# Mutating a minibinder against an ADP ribosyltransferase domain-containing protein

The target is an ADP ribosyltransferase domain-containing protein from Bacillota.

Target sequence, possibly one domain of the protein: MKKLYYKSKEKVFKYGKKWDKLSPIENDAIGFAHKNINAEPQINKCTDTEYVLATSAMTINDRFRSNHNNHLDDAIAKDIGEKYCLKNDIVVYRGVSSIPYEKMNEAAKRIRGVDFLEKGFLNTSIVKGKQIEADIQLRIYIPKGTVAFYVGNISYEEAIYYEVIVQVGARLKIVSMDHNYINCKLIETDVL

Starting binder sequence: MSEEEEIKNNFRELAMMMHEILGMSEKEYNEFLAKIESLKTDEEIEALLDEGDKELEKLLEKRR

Computed backbone of the complex, before any changes:
């Protein structure tokens, strides 16, 4: 019994690591994003939408999470949805602390087949290890066609996140857990 | 949680990955789940590990 537990657990870990093949190493991030997502927005050529979202995510997300999103927030979400969708499946990474983790889980309690709901935009990194350091680490499979866009590193001074922002209302399902990651699949986002 | 239930949980996670990520059909997924829930002996567990490996190889070939 104990030997067979470790054999089966090792398979879970090994197959979770295969997800990392759908994300780039740091030096390849820009090329990977261009091929699979979008080119990084240039600061001097960003539309107001992309730049505002990249630099004001906390405030915008707080309004969505409390159901106080205003007409400008909705316009941002709509504009992103009209402009961007993934060209291929990707994997992204998100570190969360326990309180946000519990809130996402509670928000999904009445949604069948969903373990986490992010009511705001889902901020992630495409590069394993560049996501925010936190006690809980998510590895998220995102299907082709999902509304998401690559921001890269323009949202934070000196921070190197290689950021991908996913549309509001991301619904995540837990696929497996290993000692490093909670491995999730994105099921859908809100449609605006 | 018993050792048996922990082994079944590992199999459920593998099955869910095959179904949700690698394209295993709903019918095949439910059939595999039924085998997981009926596991009792070490021989059955080893047989299902082997069956799972074969199914995984099949699914990975389709994705090429």
């Amino acid at each position: 019994m104990k030997k067979l537990y470790y054999k089966s657990k090792e398979k879970v870990f090994k197959y979770g690591k295969k997800w990392d093949k759908l994300s780039p190493i740091e030096n390849d991030a820009i090329g990977f994003a261009h091929k699979n997502i979008n080119a990084e927005p240039q600061i001097n050529k960003c539309t107001d939408t992309e730049y505002v979202l990249a630099t004001s995510a906390m405030t915008i997300n707080d309004r969505f999470r409390s159901n106080h999103n205003n007409h400008l927030d909705d316009a941002i979400a709509k504009d992103i949805g009209e402009k961007y969708c993934l060209k291929n499946d990707i994997v992204v990474y998100r570190g969360v602390s326990s309180i946000p983790y519990e809130k996402m889980n509670e928000a999904a309690k009445r949604i069948r087949g969903v373990d986490f709901l992010e009511k705001g935009f889902l901020n992630t990194s495409i590069v394993k290890g560049k996501q925010i350091e936190a006690d809980i680490q998510l590895r998220i499979y995102i299907p082709k066609g999902t509304v998401a866009f690559y921001v890269g590193n323009i949202s934070y001074e000196e921070a190197i996140y290689y950021e991908v922002i996913v549309q509001v209302g991301a619904r995540l399902k837990i696929v497996s857990m290993d000692h490093n990651y909670i491995n999730c699949k994105l099921i859908e986002t809100d449609v605006l | 949680m018993s050792e048996e239930e922990e082994i079944k949980n590992n199999f459920r996670e593998l099955a869910m990955m095959m179904h949700e990520i690698l394209g295993m059909s709903e019918k095949e997924y439910n059939e595999f789940l039924a085998k997981i829930e009926s596991l009792k002996t070490d021989e059955e567990i080893e047989a299902l590990l082997d069956e799972g490996d074969k199914e995984l190889e099949k699914l990975l070939e389709k994705r090429r």

All structures and binding outcomes here are computational predictions, and none comes from an assay.

## Design 1: D53→G

For binding to the target, D53→G is predicted to be very harmful. In the starting design, D53 on the binder's third helix forms a salt bridge with target K11. With glycine, the binder has no reliable pose. Glycine removes the charge and tends to destabilize helices, and either effect could contribute. The starting design remains the current lead.

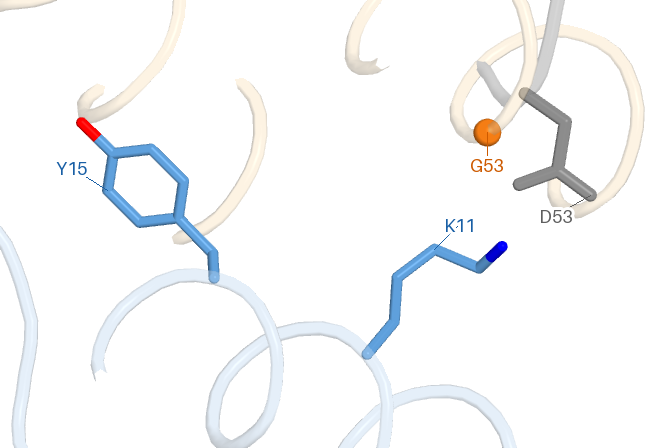
D53→G with target K11 and Y15, showing the old side chain in gray, the new residue in orange and target residues in blue. Here and below, any dashes link polar atoms that lie close in one sampled model; some don't hold up in repeat predictions, and the text doesn't count them.

## Design 2: L14→F

Following L14→F, the binder is expected to bind much more weakly. L14, on the first helix, rests against target K11, V12 and Y15, while the phenylalanine variant cannot be placed with confidence. Both side chains are hydrophobic, so the likely problem is fitting a larger, rigid ring against this target helix. The mutation is dropped.

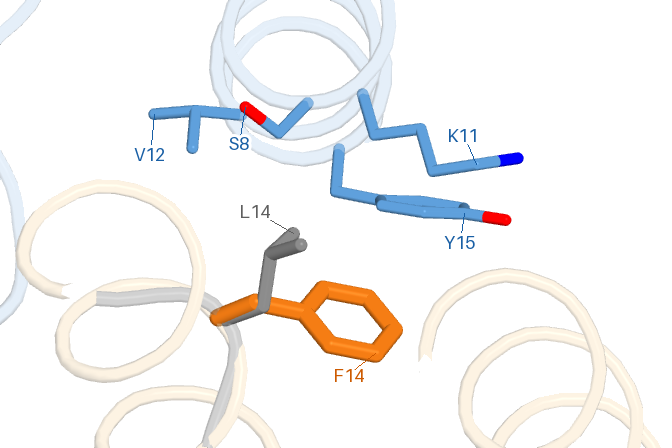
L14→F laid onto the earlier design's pose, with target S8, K11, V12 and Y15.

## Design 3: E46→S

Adding E46→S to the binder should make binding much weaker. E46, on the third helix, lies against target L4, and the serine variant yields no dependable complex. Glutamate's methylene groups can cover a hydrophobic neighbor that serine may not reach, though this contact alone hardly explains so large a loss. The current lead keeps E46.

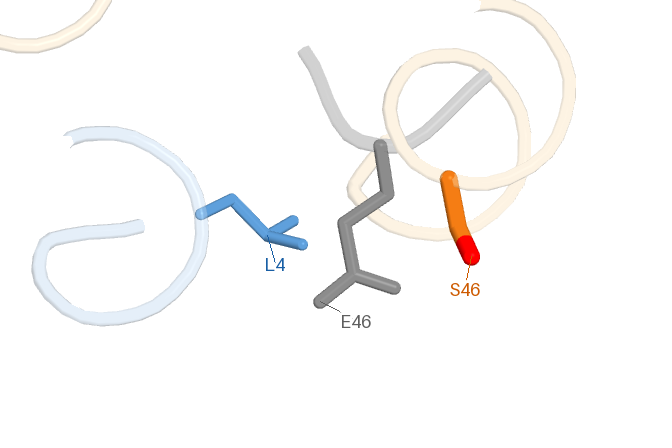
E46→S beside target L4.

## Design 4: E13→K

E13→K is predicted to harm binding. E13, on the first helix, touches S176 on a target strand, but with lysine the binder's placement becomes uncertain. The target site is rich in lysines, so it may disfavor another positive charge. The current lead is unchanged.

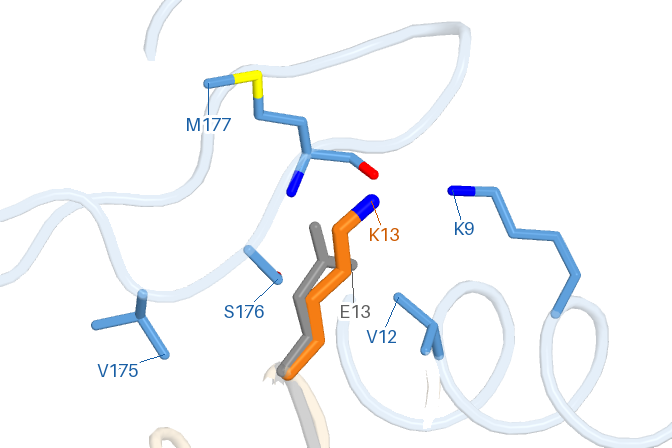
E13→K laid onto the earlier design's pose, with target K9, V12, V175, S176 and M177.

## Design 5: E13→Q

Following E13→Q, the binder is predicted to bind much more strongly. Q13 keeps the contact with target S176, adds one with V12 and hydrogen bonds to the backbone of M177. Elsewhere, binder I45 loses touch with target M1.

Glutamine has about the same reach as glutamate, but its neutral amide can donate hydrogen bonds as well as accept them. That plausibly suits the target backbone here. This design becomes the current lead.

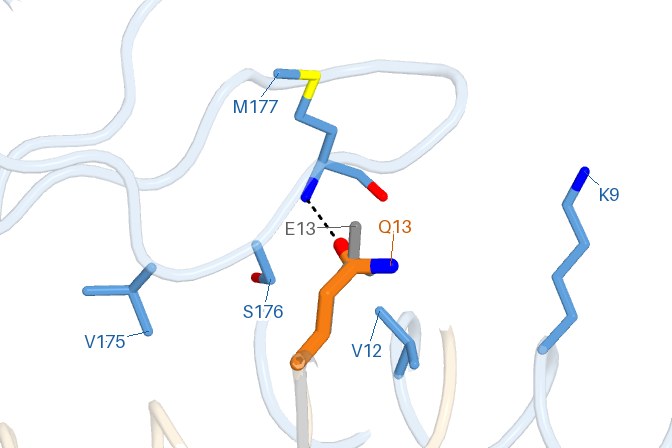
E13→Q among target K9, V12, V175, S176 and M177.

## Design 6: E20→D

Adding E20→D should weaken binding greatly. E20, on the first helix, forms salt bridges with target K173 and K185, plus a backbone hydrogen bond to K185. No convincing pose emerges with aspartate. It keeps the charge but is one methylene shorter, which suggests that reaching the lysines matters. E20 stays.

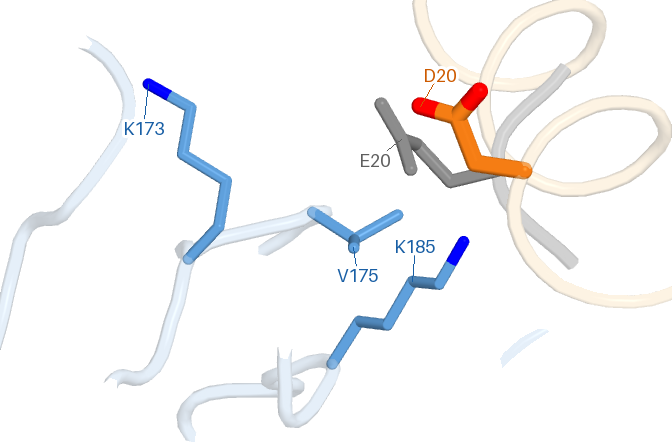
E20→D with target K173, V175 and K185.

## Design 7: L14→I

For binding to the target, L14→I is computed to be beneficial. Leucine touches target K11, V12 and Y15, whereas isoleucine here retains only K11 and V12, so the contacts do not explain the gain. Isoleucine is a hydrophobe of the same size that branches closer to the backbone, and this shape may simply fit better. The current lead now carries E13→Q + L14→I.

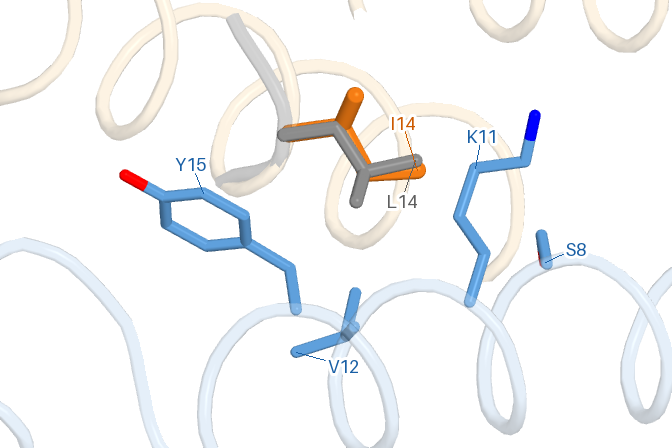
L14→I against target S8, K11, V12 and Y15.

## Design 8: L56→R

Following L56→R, modelled binding is far weaker. L56, on the third helix, leans on target Y15, and the arginine variant has no well-defined position on the target. Trading a hydrophobic side chain for a positive one near target K18 may be the cause. The mutation is not kept.

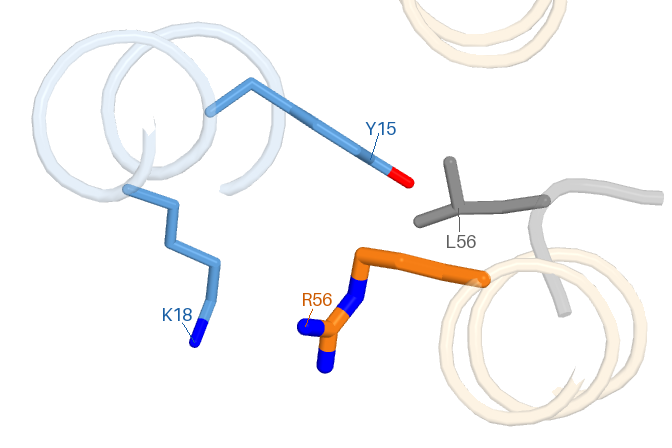
L56→R beside target Y15 and K18.

## Design 9: E20→G

Adding E20→G should make binding much weaker. G20 retains the backbone hydrogen bond to target K185, but the salt bridges to K173 and K185 disappear, and binder M16 also loses contact with K173. New contacts from binder M18 and G52 to target Y15 apparently do not compensate. Together with E20→D, this suggests that the position needs both charge and length. The current lead stands.

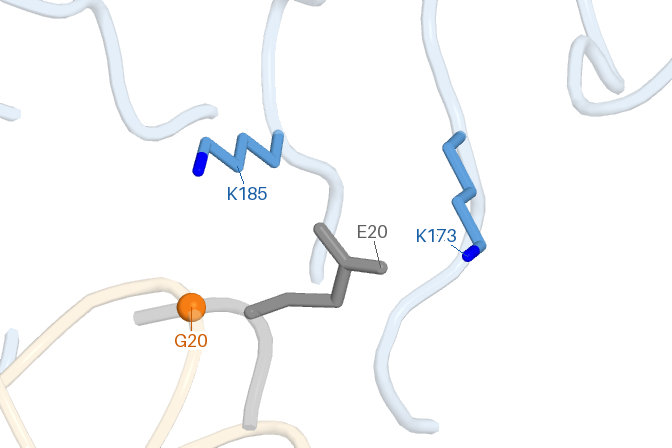
E20→G with target K173 and K185.

## Design 10: M17→N

M17→N is predicted to be very damaging to binding. From the first helix, M17 spans V12 and Y15 on a target helix and V175 and S176 on a target strand. With asparagine, the model of the complex is unreliable. A short, polar side chain probably cannot fill this largely hydrophobic space as flexible methionine does. M17 is retained.

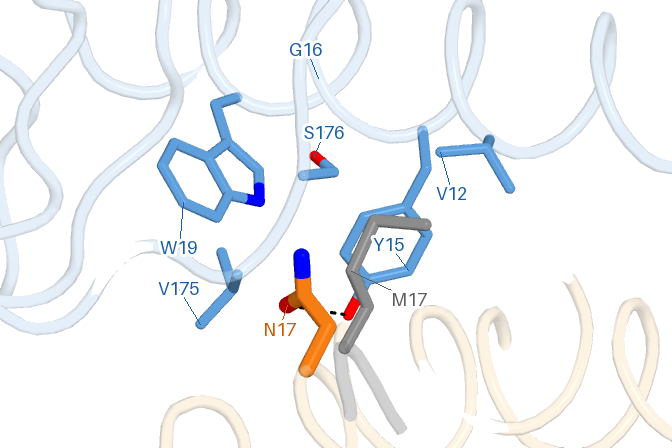
M17→N among target V12, Y15, G16, W19, V175 and S176.

## Design 11: I14→Q

Following I14→Q, the binder is expected to bind far more weakly. It adopts a different pose, in which Q14 touches target M177 instead of K11 and V12. Glutamine helps at neighboring position 13, but position 14 seems to need a suitably shaped hydrophobic group to hold the binder against the target helix. The current lead keeps I14.

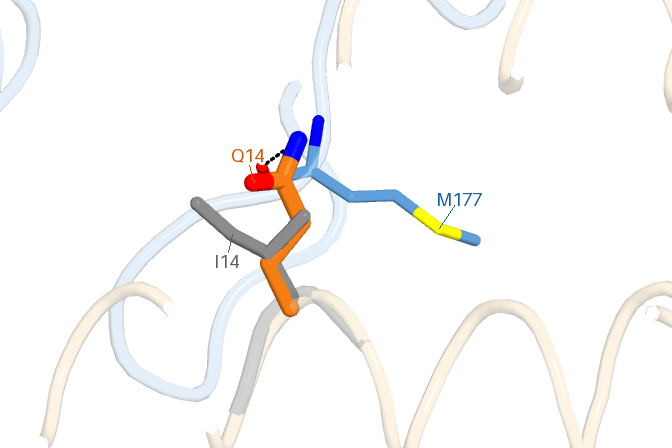
I14→Q with target M177, the old binder laid onto the new pose.

## Design 12: N10→D

Adding N10→D should leave binding about the same. N10, on the first helix, hydrogen bonds to target S8 and touches S8, K9 and V12. D10 keeps these contacts and adds a salt bridge to K9 and a hydrogen bond to its backbone. Binder E6 gains a hydrogen bond to target Y5 and a salt bridge to K9, binder E3 shifts from target M1 to Y5, and binder L49 loses target S8.

The extra polar contacts bring no clear benefit, perhaps because they are offset by the cost of removing water from charged groups. The mutation is not carried forward.

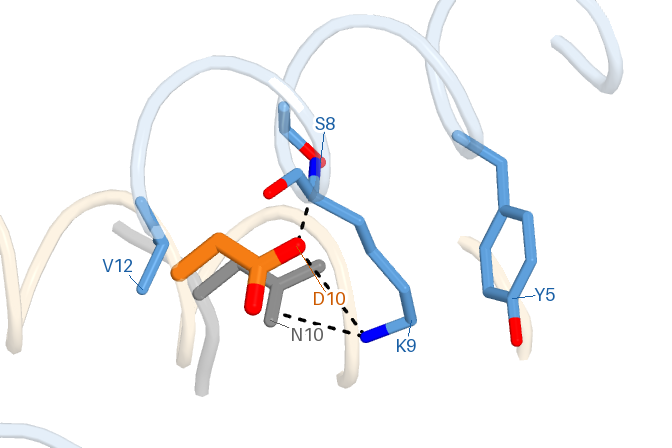
N10→D with target Y5, S8, K9 and V12.

## Design 13: Q13→S

For binding to the target, Q13→S is computed to be very harmful. Serine still touches target V12 and S176, but the hydrogen bond to the M177 backbone is gone. Its hydroxyl presumably cannot reach that far, which supports the idea that this bond underlies glutamine's advantage. Q13 stays.

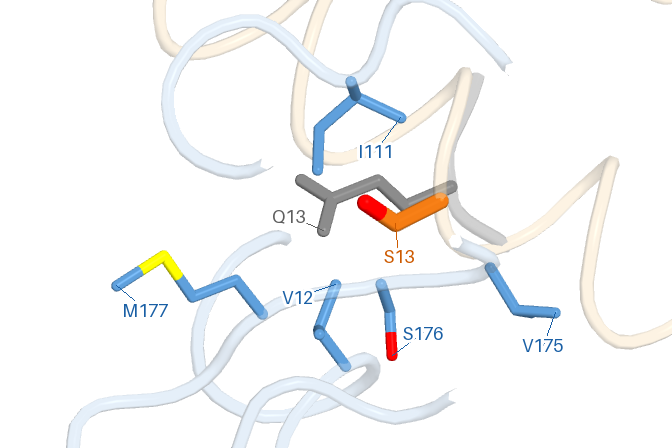
Q13→S among target V12, I111, V175, S176 and M177.

## Design 14: L56→Y

Following L56→Y, the binder is predicted to bind more strongly. Like leucine, tyrosine rests on target Y15. Nearby, binder D53 gains a hydrogen bond to Y15, and binder E57 gains a salt bridge to target K18. The ring may offer a broader packing surface without arginine's charge, while helping its neighbors settle against the target. This design becomes the current lead.

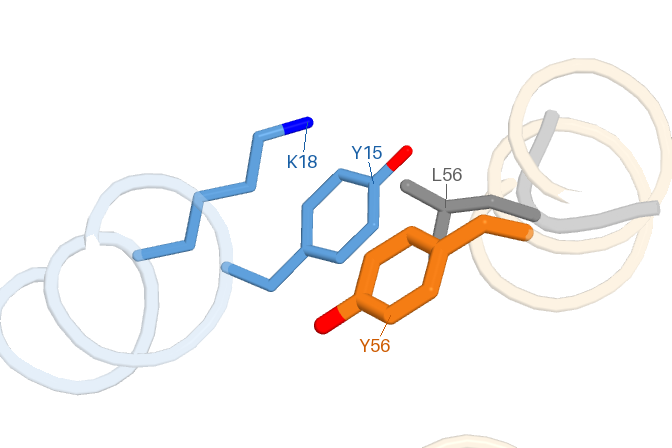
L56→Y beside target Y15 and K18.

## Design 15: D53→Q

Adding D53→Q should make binding far weaker. In the current lead, D53 has both a salt bridge to target K11 and a hydrogen bond to Y15. The glutamine variant gives no trustworthy pose. Unlike glycine, glutamine is comfortable in helices, so the lost negative charge is the simplest explanation for both results. D53 is kept.

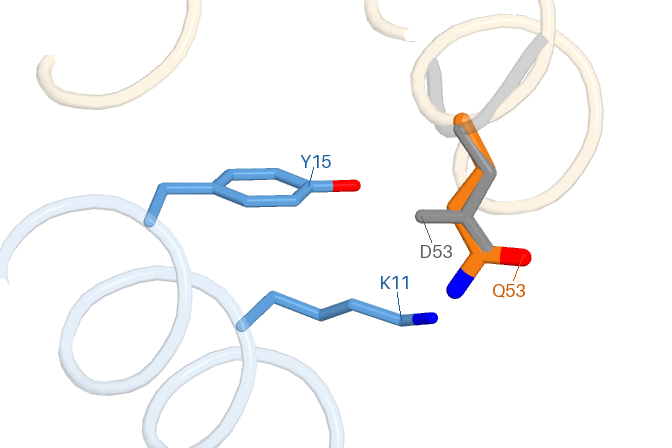
D53→Q laid onto the earlier design's pose, with target K11 and Y15.

## The resulting binder: E13→Q + L14→I + L56→Y

Design 14 is the best overall, with predicted binding far stronger than that of the starting design.

Its sequence: MSEEEEIKNNFRQIAMMMHEILGMSEKEYNEFLAKIESLKTDEEIEALLDEGDKEYEKLLEKRR

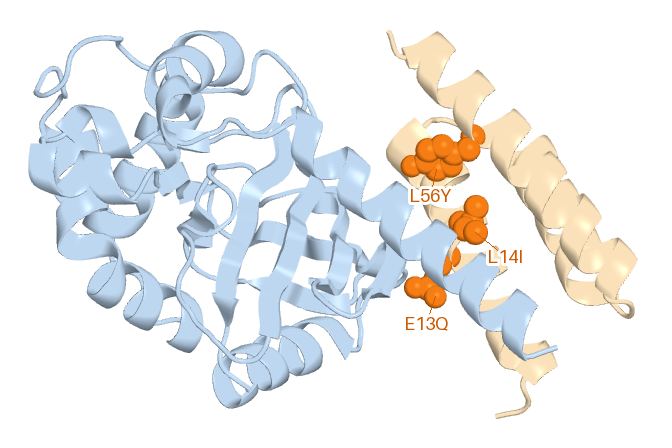
The whole final complex, with the target in pale blue, the binder in pale orange and the side chains from E13→Q + L14→I + L56→Y as orange spheres.

## What this target wants from a binder

On the binder's first helix, the predictions favor a hydrophobic center flanked by polar side chains of the right length. Position 14 does best with isoleucine against target V12, followed by leucine, while bulky phenylalanine and polar glutamine fare poorly. Position 17 favors methionine over asparagine for spanning target V12, Y15 and V175. Position 13 favors glutamine, which reaches the target's M177 backbone, over glutamate, lysine or serine. Position 20 favors glutamate for pairing with target K173 and K185. Position 10 accepts asparagine or aspartate about equally.

On the third helix, the predictions favor aspartate at 53 facing target K11, tyrosine at 56 against target Y15, and glutamate over serine at 46 beside target L4. Binder I7, M16, I21, I45 and L49 also line the modelled interface, but their preferences are untested.

The changes to avoid, according to these predictions, are shortening the side chains at 13, 17, 20 and 46, removing the negative charge at 20 or 53, and placing a positive charge at 13 or 56 opposite this lysine-rich surface.